# Tuning a nanobody against a DUF3263 protein

The target is a DUF3263 domain-containing protein from Micrococcaceae: MGFDPNEPEQRRRLRAAMKAADIPVSELWLKYFSLSGDAGEYEVEAYLQGLLSLPPVQRDLLALAANELIDDLPRPRAPYSDDFDSGPASGVPDSAGEGQPGTEDSTSRQPDRDE

The starting nanobody, numbered sequentially along its chain: EVQLVESGGGLVQPGGSLRLSCTASGMSGIVIEMGWYRQAPGNQRELAATIKGSRSTNYADSVKGRFTISRDKNTVYLQMNSLKPEDTAVYYCHLKEFYSGGRTEDYWGQGTQVTVSS

The predicted pose of the binder on its target:
Amino acid sequence: MGFDPNEPEQRRRLRAAMKAADIPVSELWLKYFSLSGDAGEYEVEAYLQGLLSLPPVQRDLLALAANELIDDLPRPRAPYSDDFDSGPASGVPDSAGEGQPGTEDSTSRQPDRDE
Amino acid sequence: EVQLVESGGGLVQPGGSLRLSCTASGMSGIVIEMGWYRQAPGNQRELAATIKGSRSTNYADSVKGRFTISRDKNTVYLQMNSLKPEDTAVYYCHLKEFYSGGRTEDYWGQGTQVTVSS
């Protein structure tokens, strides 16, 4: 039994969220640092690779940093049949973006929905 | 326990300036946000300005361009320029602390009075 049995799963889910949202380590670290994070960029990279353990508050602050970056992304929208006309613009905004159900990360892609 | 000590309030004429400060102590977690809220008599407390970390600022529309928030470690400042009578309120320092488990706690100062009147 590990001393922090949840750390590997927390790391894995953070990496999955970063991959789904296309967040590089450098961008995660800058956000984490701006939130008063204590770990350096190399330490965060080593943590993400499973080579270094971090204290719970620092792991949770990395999660906060990732989640804030994700929350700033536009929600994906599915097109209506008239969004494909040949006009100079697709016209009216799509109406479906909100309320799309989430599973793990609630994005438009489903690379890991059954985790 | 977290303590927030505000200073810098007072009476000022319209068009004048004041600088508020708030120093936090007693934190056991990470201070991820500090800010200033204000409450005029008979109204609800409303946001004036916030700062996440050391640089990400947000302002109420009513104060944009006139107020500037800044933070140095555990002290937050509010520079208030071109003050108007409608800025008259009690200004409360706010601090958000982040703990292990993703838990946050909000702390409030006792408030400092700002009065803009001829």

Nothing here is tested in a lab: every structure and every change in binding is a computed prediction.

## 1. V31G

The nanobody's V31, in CDR1, just grazes S36 in a target loop. Would V31G hurt binding?

Yes, it's predicted to hurt, and the starting design remains the parent sequence. The variant has no reliable docked pose. Such a faint contact hardly explains that, but glycine may make CDR1 too flexible.

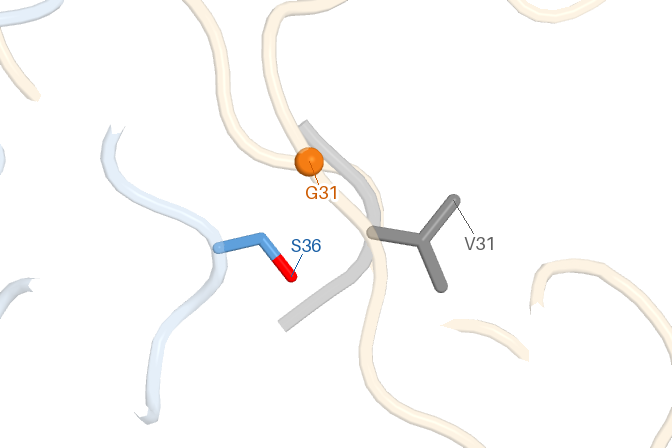
V31G, overlaid on the parent's pose near target S36, with the old side chain in gray, the new one in orange and target residues in blue. The close-ups each come from a single predicted structure, whose polar contacts are dashed; the description keeps to bonds found in a majority of the models.

## 2. K52R and S100V

In CDR2, K52 forms a salt bridge with target E68, while S100 in CDR3 rests against target V57. Does making both K52R and S100V compromise binding?

It doesn't; predicted binding strengthens, and this becomes the parent sequence. R52 keeps the salt bridge, and V100 packs against both P56 and V57 on the target. Valine plausibly suits those nonpolar residues, and arginine offers a carboxylate more hydrogen-bond donors than lysine does, but neither swap can claim the credit alone.

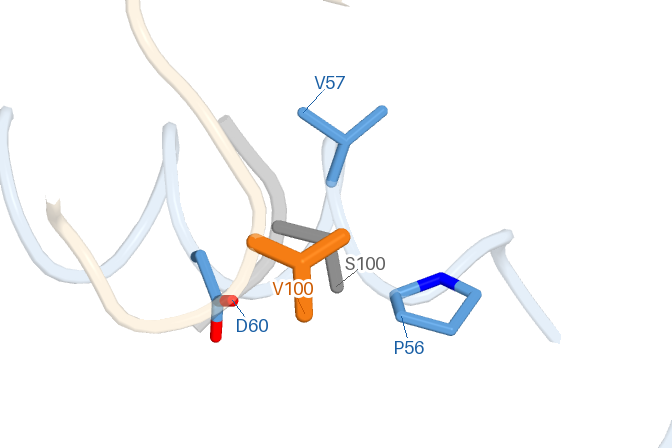
S100V beside target P56, V57 and D60.

## 3. G53K

G53 in CDR2 brushes the target's S34 and L35. Is the G53K variant a better binder than the parent sequence?

No, it's predicted to bind worse, and the swap is dropped. No convincing complex emerges. A long side chain may be awkward to fit in this version of the nanobody, though the contacts don't establish why.

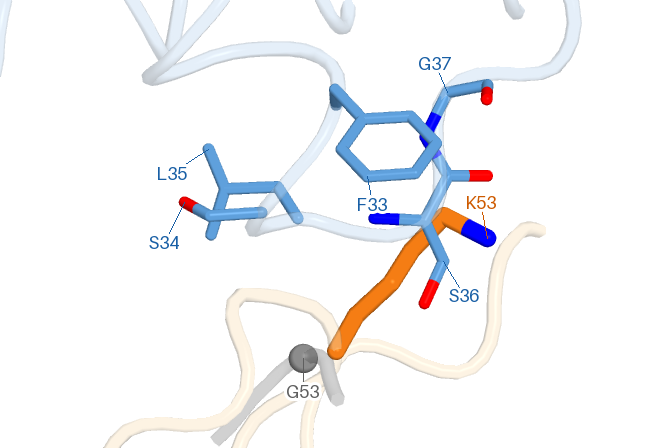
G53K, overlaid on the parent's pose, with target F33 through G37.

## 4. I32V and R52I

I32 in CDR1 lightly touches target L35, L61 and L64, and R52 pairs with target E68. With I32V and R52I, does the nanobody lose or gain affinity?

It loses a great deal of predicted affinity, and its position on the target becomes uncertain. Isoleucine cannot form the salt bridge, and valine has less reach toward the leucines. Either could contribute.

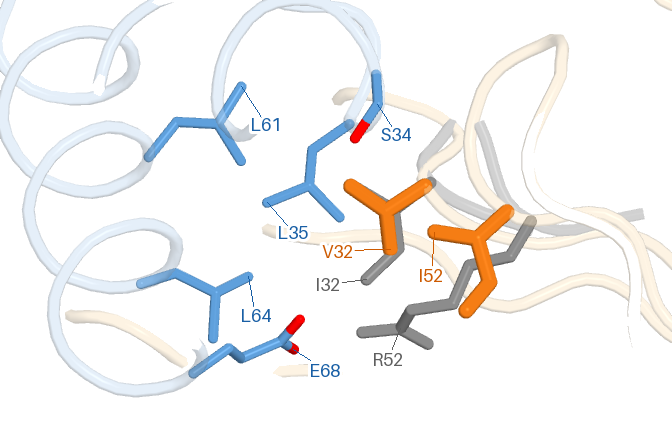
R52I and I32V among target S34, L35, L61, L64 and E68.

## 5. V31N and G101Y

In the current parent sequence, V31 hydrogen-bonds through its backbone to target S36, and G101 in CDR3 does the same with target D60. Should V31N with G101Y be avoided?

Yes, predicted binding drops sharply, with no dependable pose. Both bonds use the backbone, so they could survive in principle. The new side chains may shift the loops that position them, especially where a tyrosine ring replaces glycine.

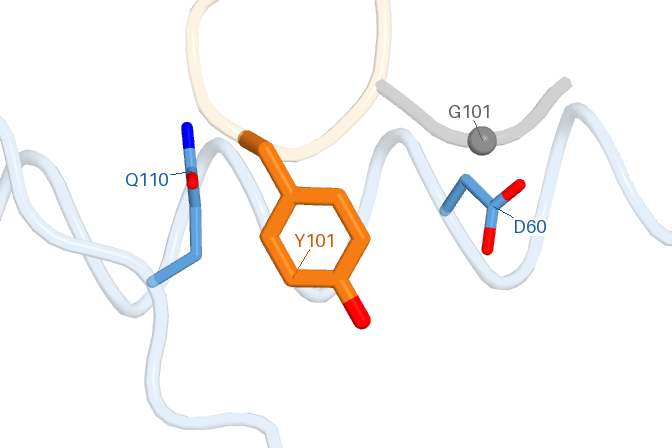
G101Y, overlaid on the parent's pose, with target D60 and Q110.

## 6. G101S

This step changes only G101, the backbone partner of target D60. Would G101S weaken the nanobody's hold?

Yes, it's predicted to weaken it badly, leaving no trustworthy docking. Since even serine is costly, the position probably needs glycine, either for the close approach to D60 or for a backbone shape that other residues adopt poorly.

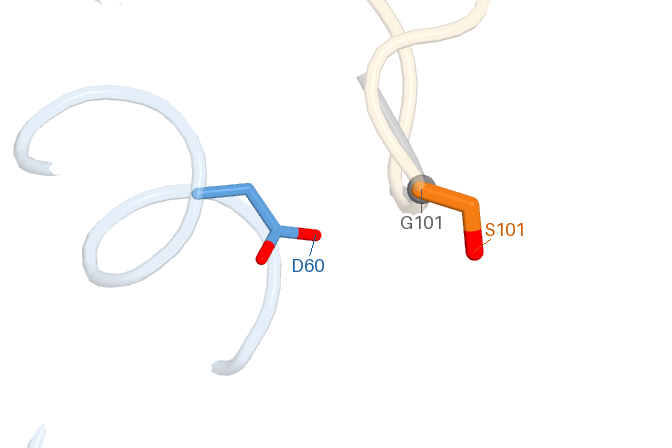
G101S next to target D60.

## 7. V31L and R52L

V31 has its backbone bond to target S36, and R52 its salt bridge to target E68. Do V31L and R52L together compromise binding?

Yes, modelled binding suffers, and the pose is unresolved. Leucine at 52 leaves the acidic E68 without its partner, a likely cost. The effect of the larger side chain at 31 can't be separated from that.

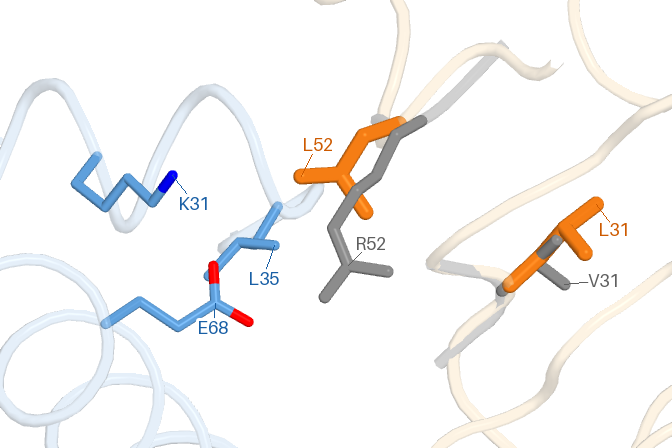
R52L and V31L with target K31, L35 and E68.

## 8. V100W

The nanobody's V100 sits against P56 and V57 in a target helix. Does V100W make a better binder?

No, binding is expected to be worse, and valine stays. The variant finds no clear placement. Tryptophan is also hydrophobic, so size is the likelier problem: this spot has accepted serine and valine, both compact.

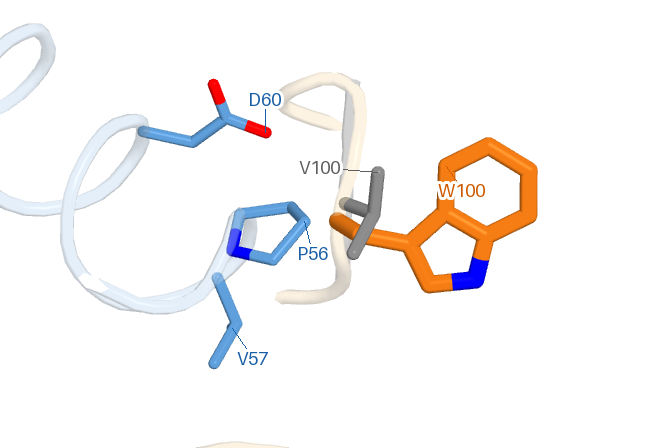
V100W beside target P56, V57 and D60.

## 9. R52W and G53V

R52 bridges to target E68, and its neighbor G53 skims target S34 and L35. Is affinity lost or gained with R52W and G53V?

Much is lost in the prediction, and no firm pose remains. The pair removes a positive charge and puts two bulky residues side by side in CDR2. A broken salt bridge, crowding or both could be responsible.

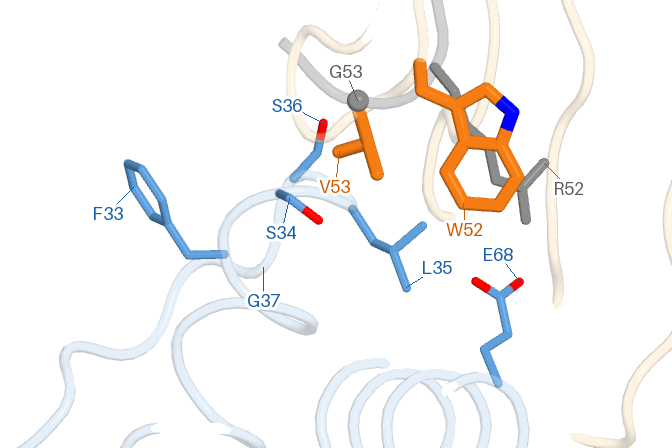
R52W and G53V, overlaid on the parent's pose, with target F33 through G37 and E68.

## 10. I30G and G53S

I30 in CDR1 packs against target S36, V57 and L61, whereas G53 makes only glancing contact with target S34 and L35. Is I30G with G53S a combination to avoid?

Yes, computed binding falls steeply, and the complex is poorly defined. Losing the isoleucine's hydrophobic packing looks like the larger disturbance, but this step alone can't apportion the blame.

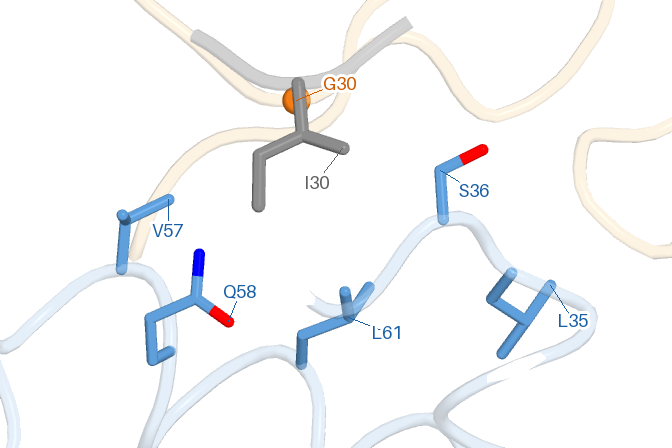
I30G, overlaid on the parent's pose, with target L35, S36, V57, Q58 and L61.

## 11. I30G

Now G53 stays, and only I30, with its contacts to target S36, V57 and L61, changes. Would I30G hurt on its own?

Yes, it's predicted to hurt a lot, again without a credible pose. The previous loss therefore doesn't need G53S to explain it. Isoleucine probably shields the nonpolar V57 and L61 from water, which glycine cannot do.

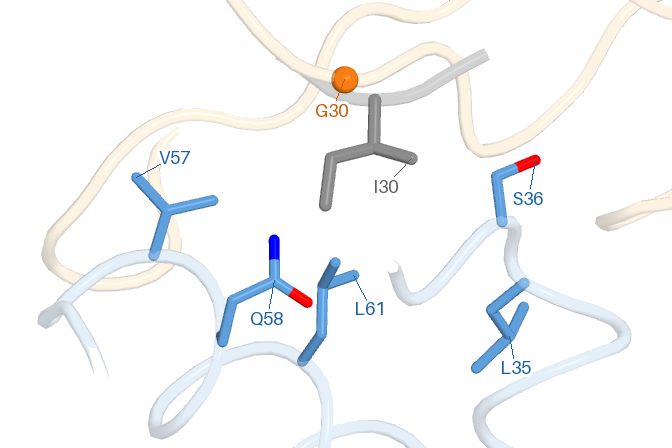
I30G with target L35, S36, V57, Q58 and L61.

## 12. F98W

F98 in CDR3 lies against V57, D60, L61 and L64, along one face of a target helix. Does F98W compromise binding?

Yes, severely, according to the prediction, and the nanobody no longer docks convincingly. Tryptophan is still aromatic, but its larger double ring may not fit a surface that phenylalanine matches closely.

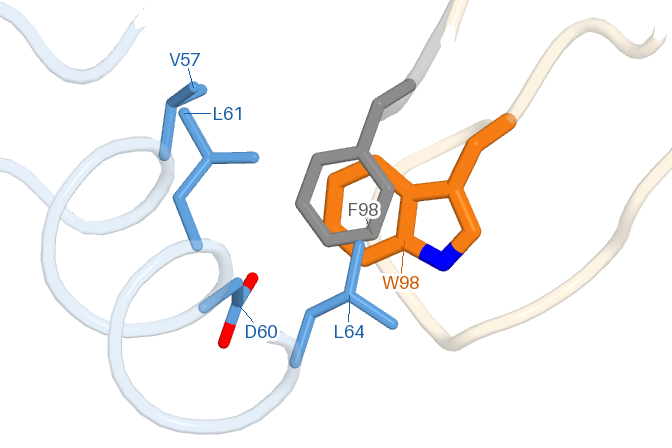
F98W against target V57, D60, L61 and L64.

## 13. G53K and Y99H

G53 grazes target S34 and L35, and Y99 in CDR3 grazes target V57. Does the variant with G53K and Y99H outdo the parent sequence?

Yes, it's predicted to bind better, and both swaps carry forward. K53 packs against target S36, and the nanobody's S54 now meets target S34. H99 still only brushes V57. There are apparent costs too: V100 loses its packing on V57, and R52 comes close to the target's K31, another positive charge.

G53K alone was unfavorable on this same parent in step 3, so Y99H makes the difference when lysine is present. Its faint contact doesn't explain how, and Y99H isn't tried by itself. It may subtly change how the nanobody sits, letting K53 fit.

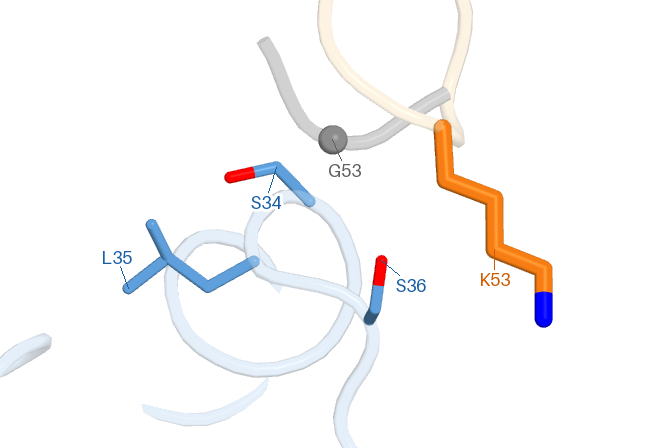
G53K with target S34, L35 and S36.

## 14. V31D and R52G

V31 keeps its backbone bond to target S36. R52 now packs on target L35 and lies near target K31 while still pairing with E68. Do V31D and R52G lose or gain affinity?

They lose heavily in predicted affinity, and no pose stands out. Glycine ends any repulsion from K31 but gives up both the salt bridge and the packing. Aspartate at 31 may add its own penalty by bringing a charge next to the hydrophobic I30 and I32.

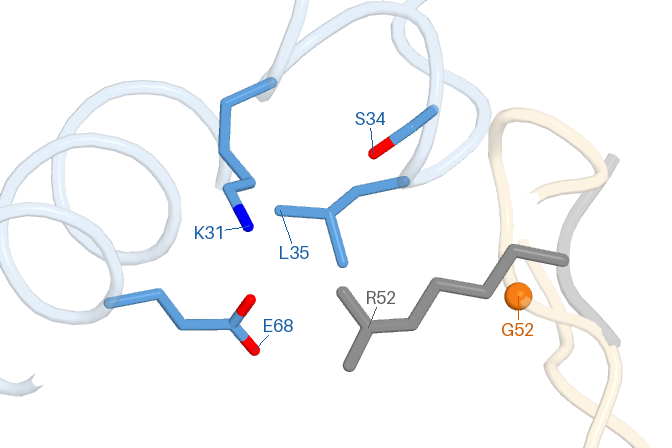
R52G, overlaid on the parent's pose, with target K31, S34, L35 and E68.

## 15. R52H

Here the only change is to R52, which touches target L35 and bridges to E68 near K31. Should R52H be avoided?

Yes, predicted binding plunges, and the docking is unreliable. Histidine is shorter and mostly uncharged at neutral pH. With no second swap to blur it, this is the clearest hint that position 52 needs a long, positive side chain to reach E68.

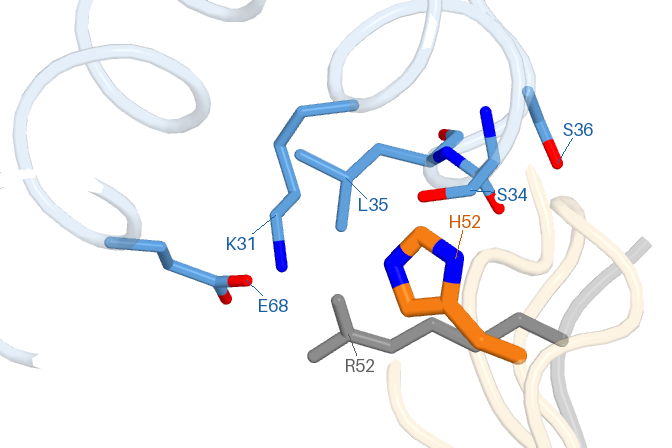
R52H, overlaid on the parent's pose, with target K31, S34, L35, S36 and E68.

## 16. S54G

S54 in CDR2 packs against the target's F33 and S34. Would S54G hurt binding?

No, it should actually help, according to the prediction, and it joins the parent sequence. G54 only skims F33, but R52 and K53 both gain packing against target S34. Removing the side chain may give CDR2 the room or flexibility to settle closer, so that its neighbors gain more than position 54 loses.

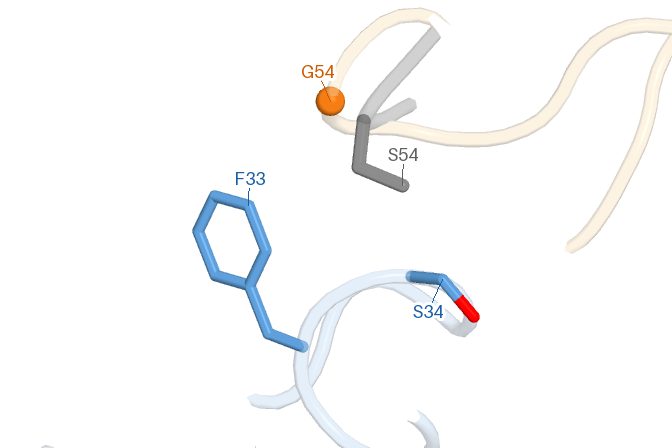
S54G beside target F33 and S34.

## 17. F98Y and T104S

F98 covers target V57, D60, L61 and L64, while T104, also in CDR3, has no consistent target contact. Do F98Y and T104S compromise binding?

Yes, modelled binding is far weaker, with no well-supported pose. Tyrosine's hydroxyl may be hard to accommodate on this largely nonpolar patch, which would fit the result with tryptophan. An indirect effect of T104S on the loop can't be excluded.

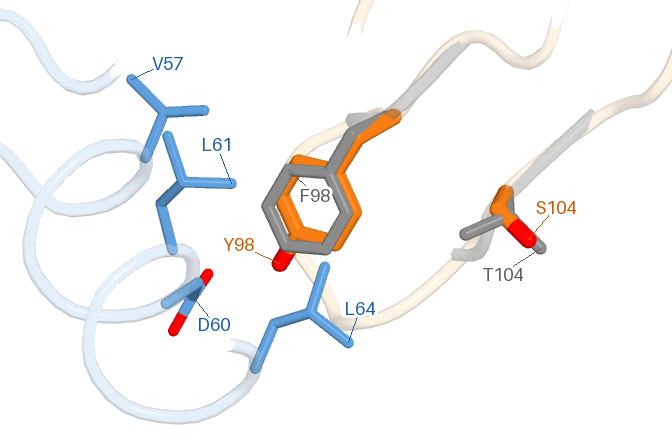
F98Y and T104S, overlaid on the parent's pose, with target V57, D60, L61 and L64.

## 18. R52K and F98D

R52 packs on target S34 and L35 and pairs with E68 near K31, while F98 rests on target V57, D60, L61 and L64. Do R52K and F98D give a better binder?

No, it's predicted to be far worse, without a settled pose, so the parent sequence stands. Lysine made the E68 salt bridge in the starting design, which points suspicion toward F98D, though it isn't isolated. Aspartate removes the ring and puts a negative charge near the acidic D60.

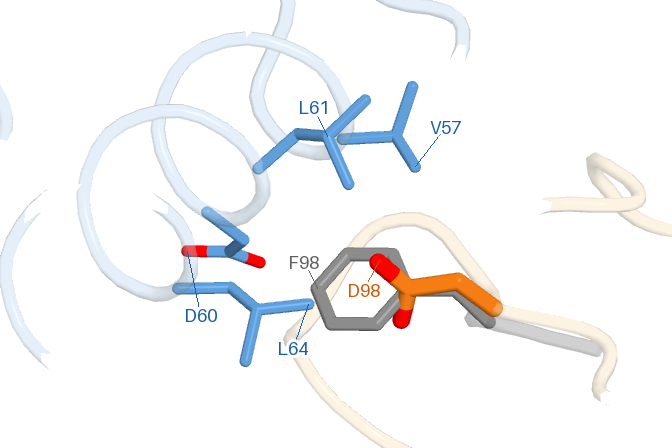
F98D, overlaid on the parent's pose, with target V57, D60, L61 and L64.

## What this target wants from a binder

The best design comes from step 16 and carries K52R, G53K, S54G, Y99H and S100V: EVQLVESGGGLVQPGGSLRLSCTASGMSGIVIEMGWYRQAPGNQRELAATIRKGRSTNYADSVKGRFTISRDKNTVYLQMNSLKPEDTAVYYCHLKEFHVGGRTEDYWGQGTQVTVSS

It is predicted to bind far better than the starting nanobody, with a confidently modelled interface.

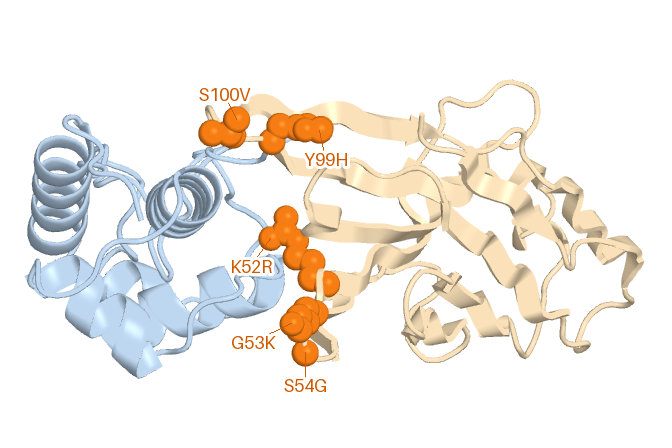
The whole final complex, with the target in pale blue, the nanobody in pale orange and side chains that differ from the start as orange spheres.

The predictions favor closely fitted hydrophobic side chains on the target's helices. The nanobody's F98 covers V57, D60, L61 and L64, its I30 lies on V57 and L61, and its I32 meets L35. A compact valine at 100 packs on P56. Two backbone hydrogen bonds complete this part of the interface, from V31 to target S36 and from G101 to target D60, and both positions fare best unchanged.

In CDR2, the predictions favor a long, positive residue at 52 to pair with target E68, even with target K31 nearby. Lysine at 53 is favored in company with H99. In the final design it packs on target F33, S34 and S36 and shares a backbone-to-backbone hydrogen bond with S34, with glycine at 54 apparently making room.

They argue against removing the side chain at 30 or 31, adding one at 101, giving up the charge at 52, putting tryptophan at 100, or making position 98 larger or more polar.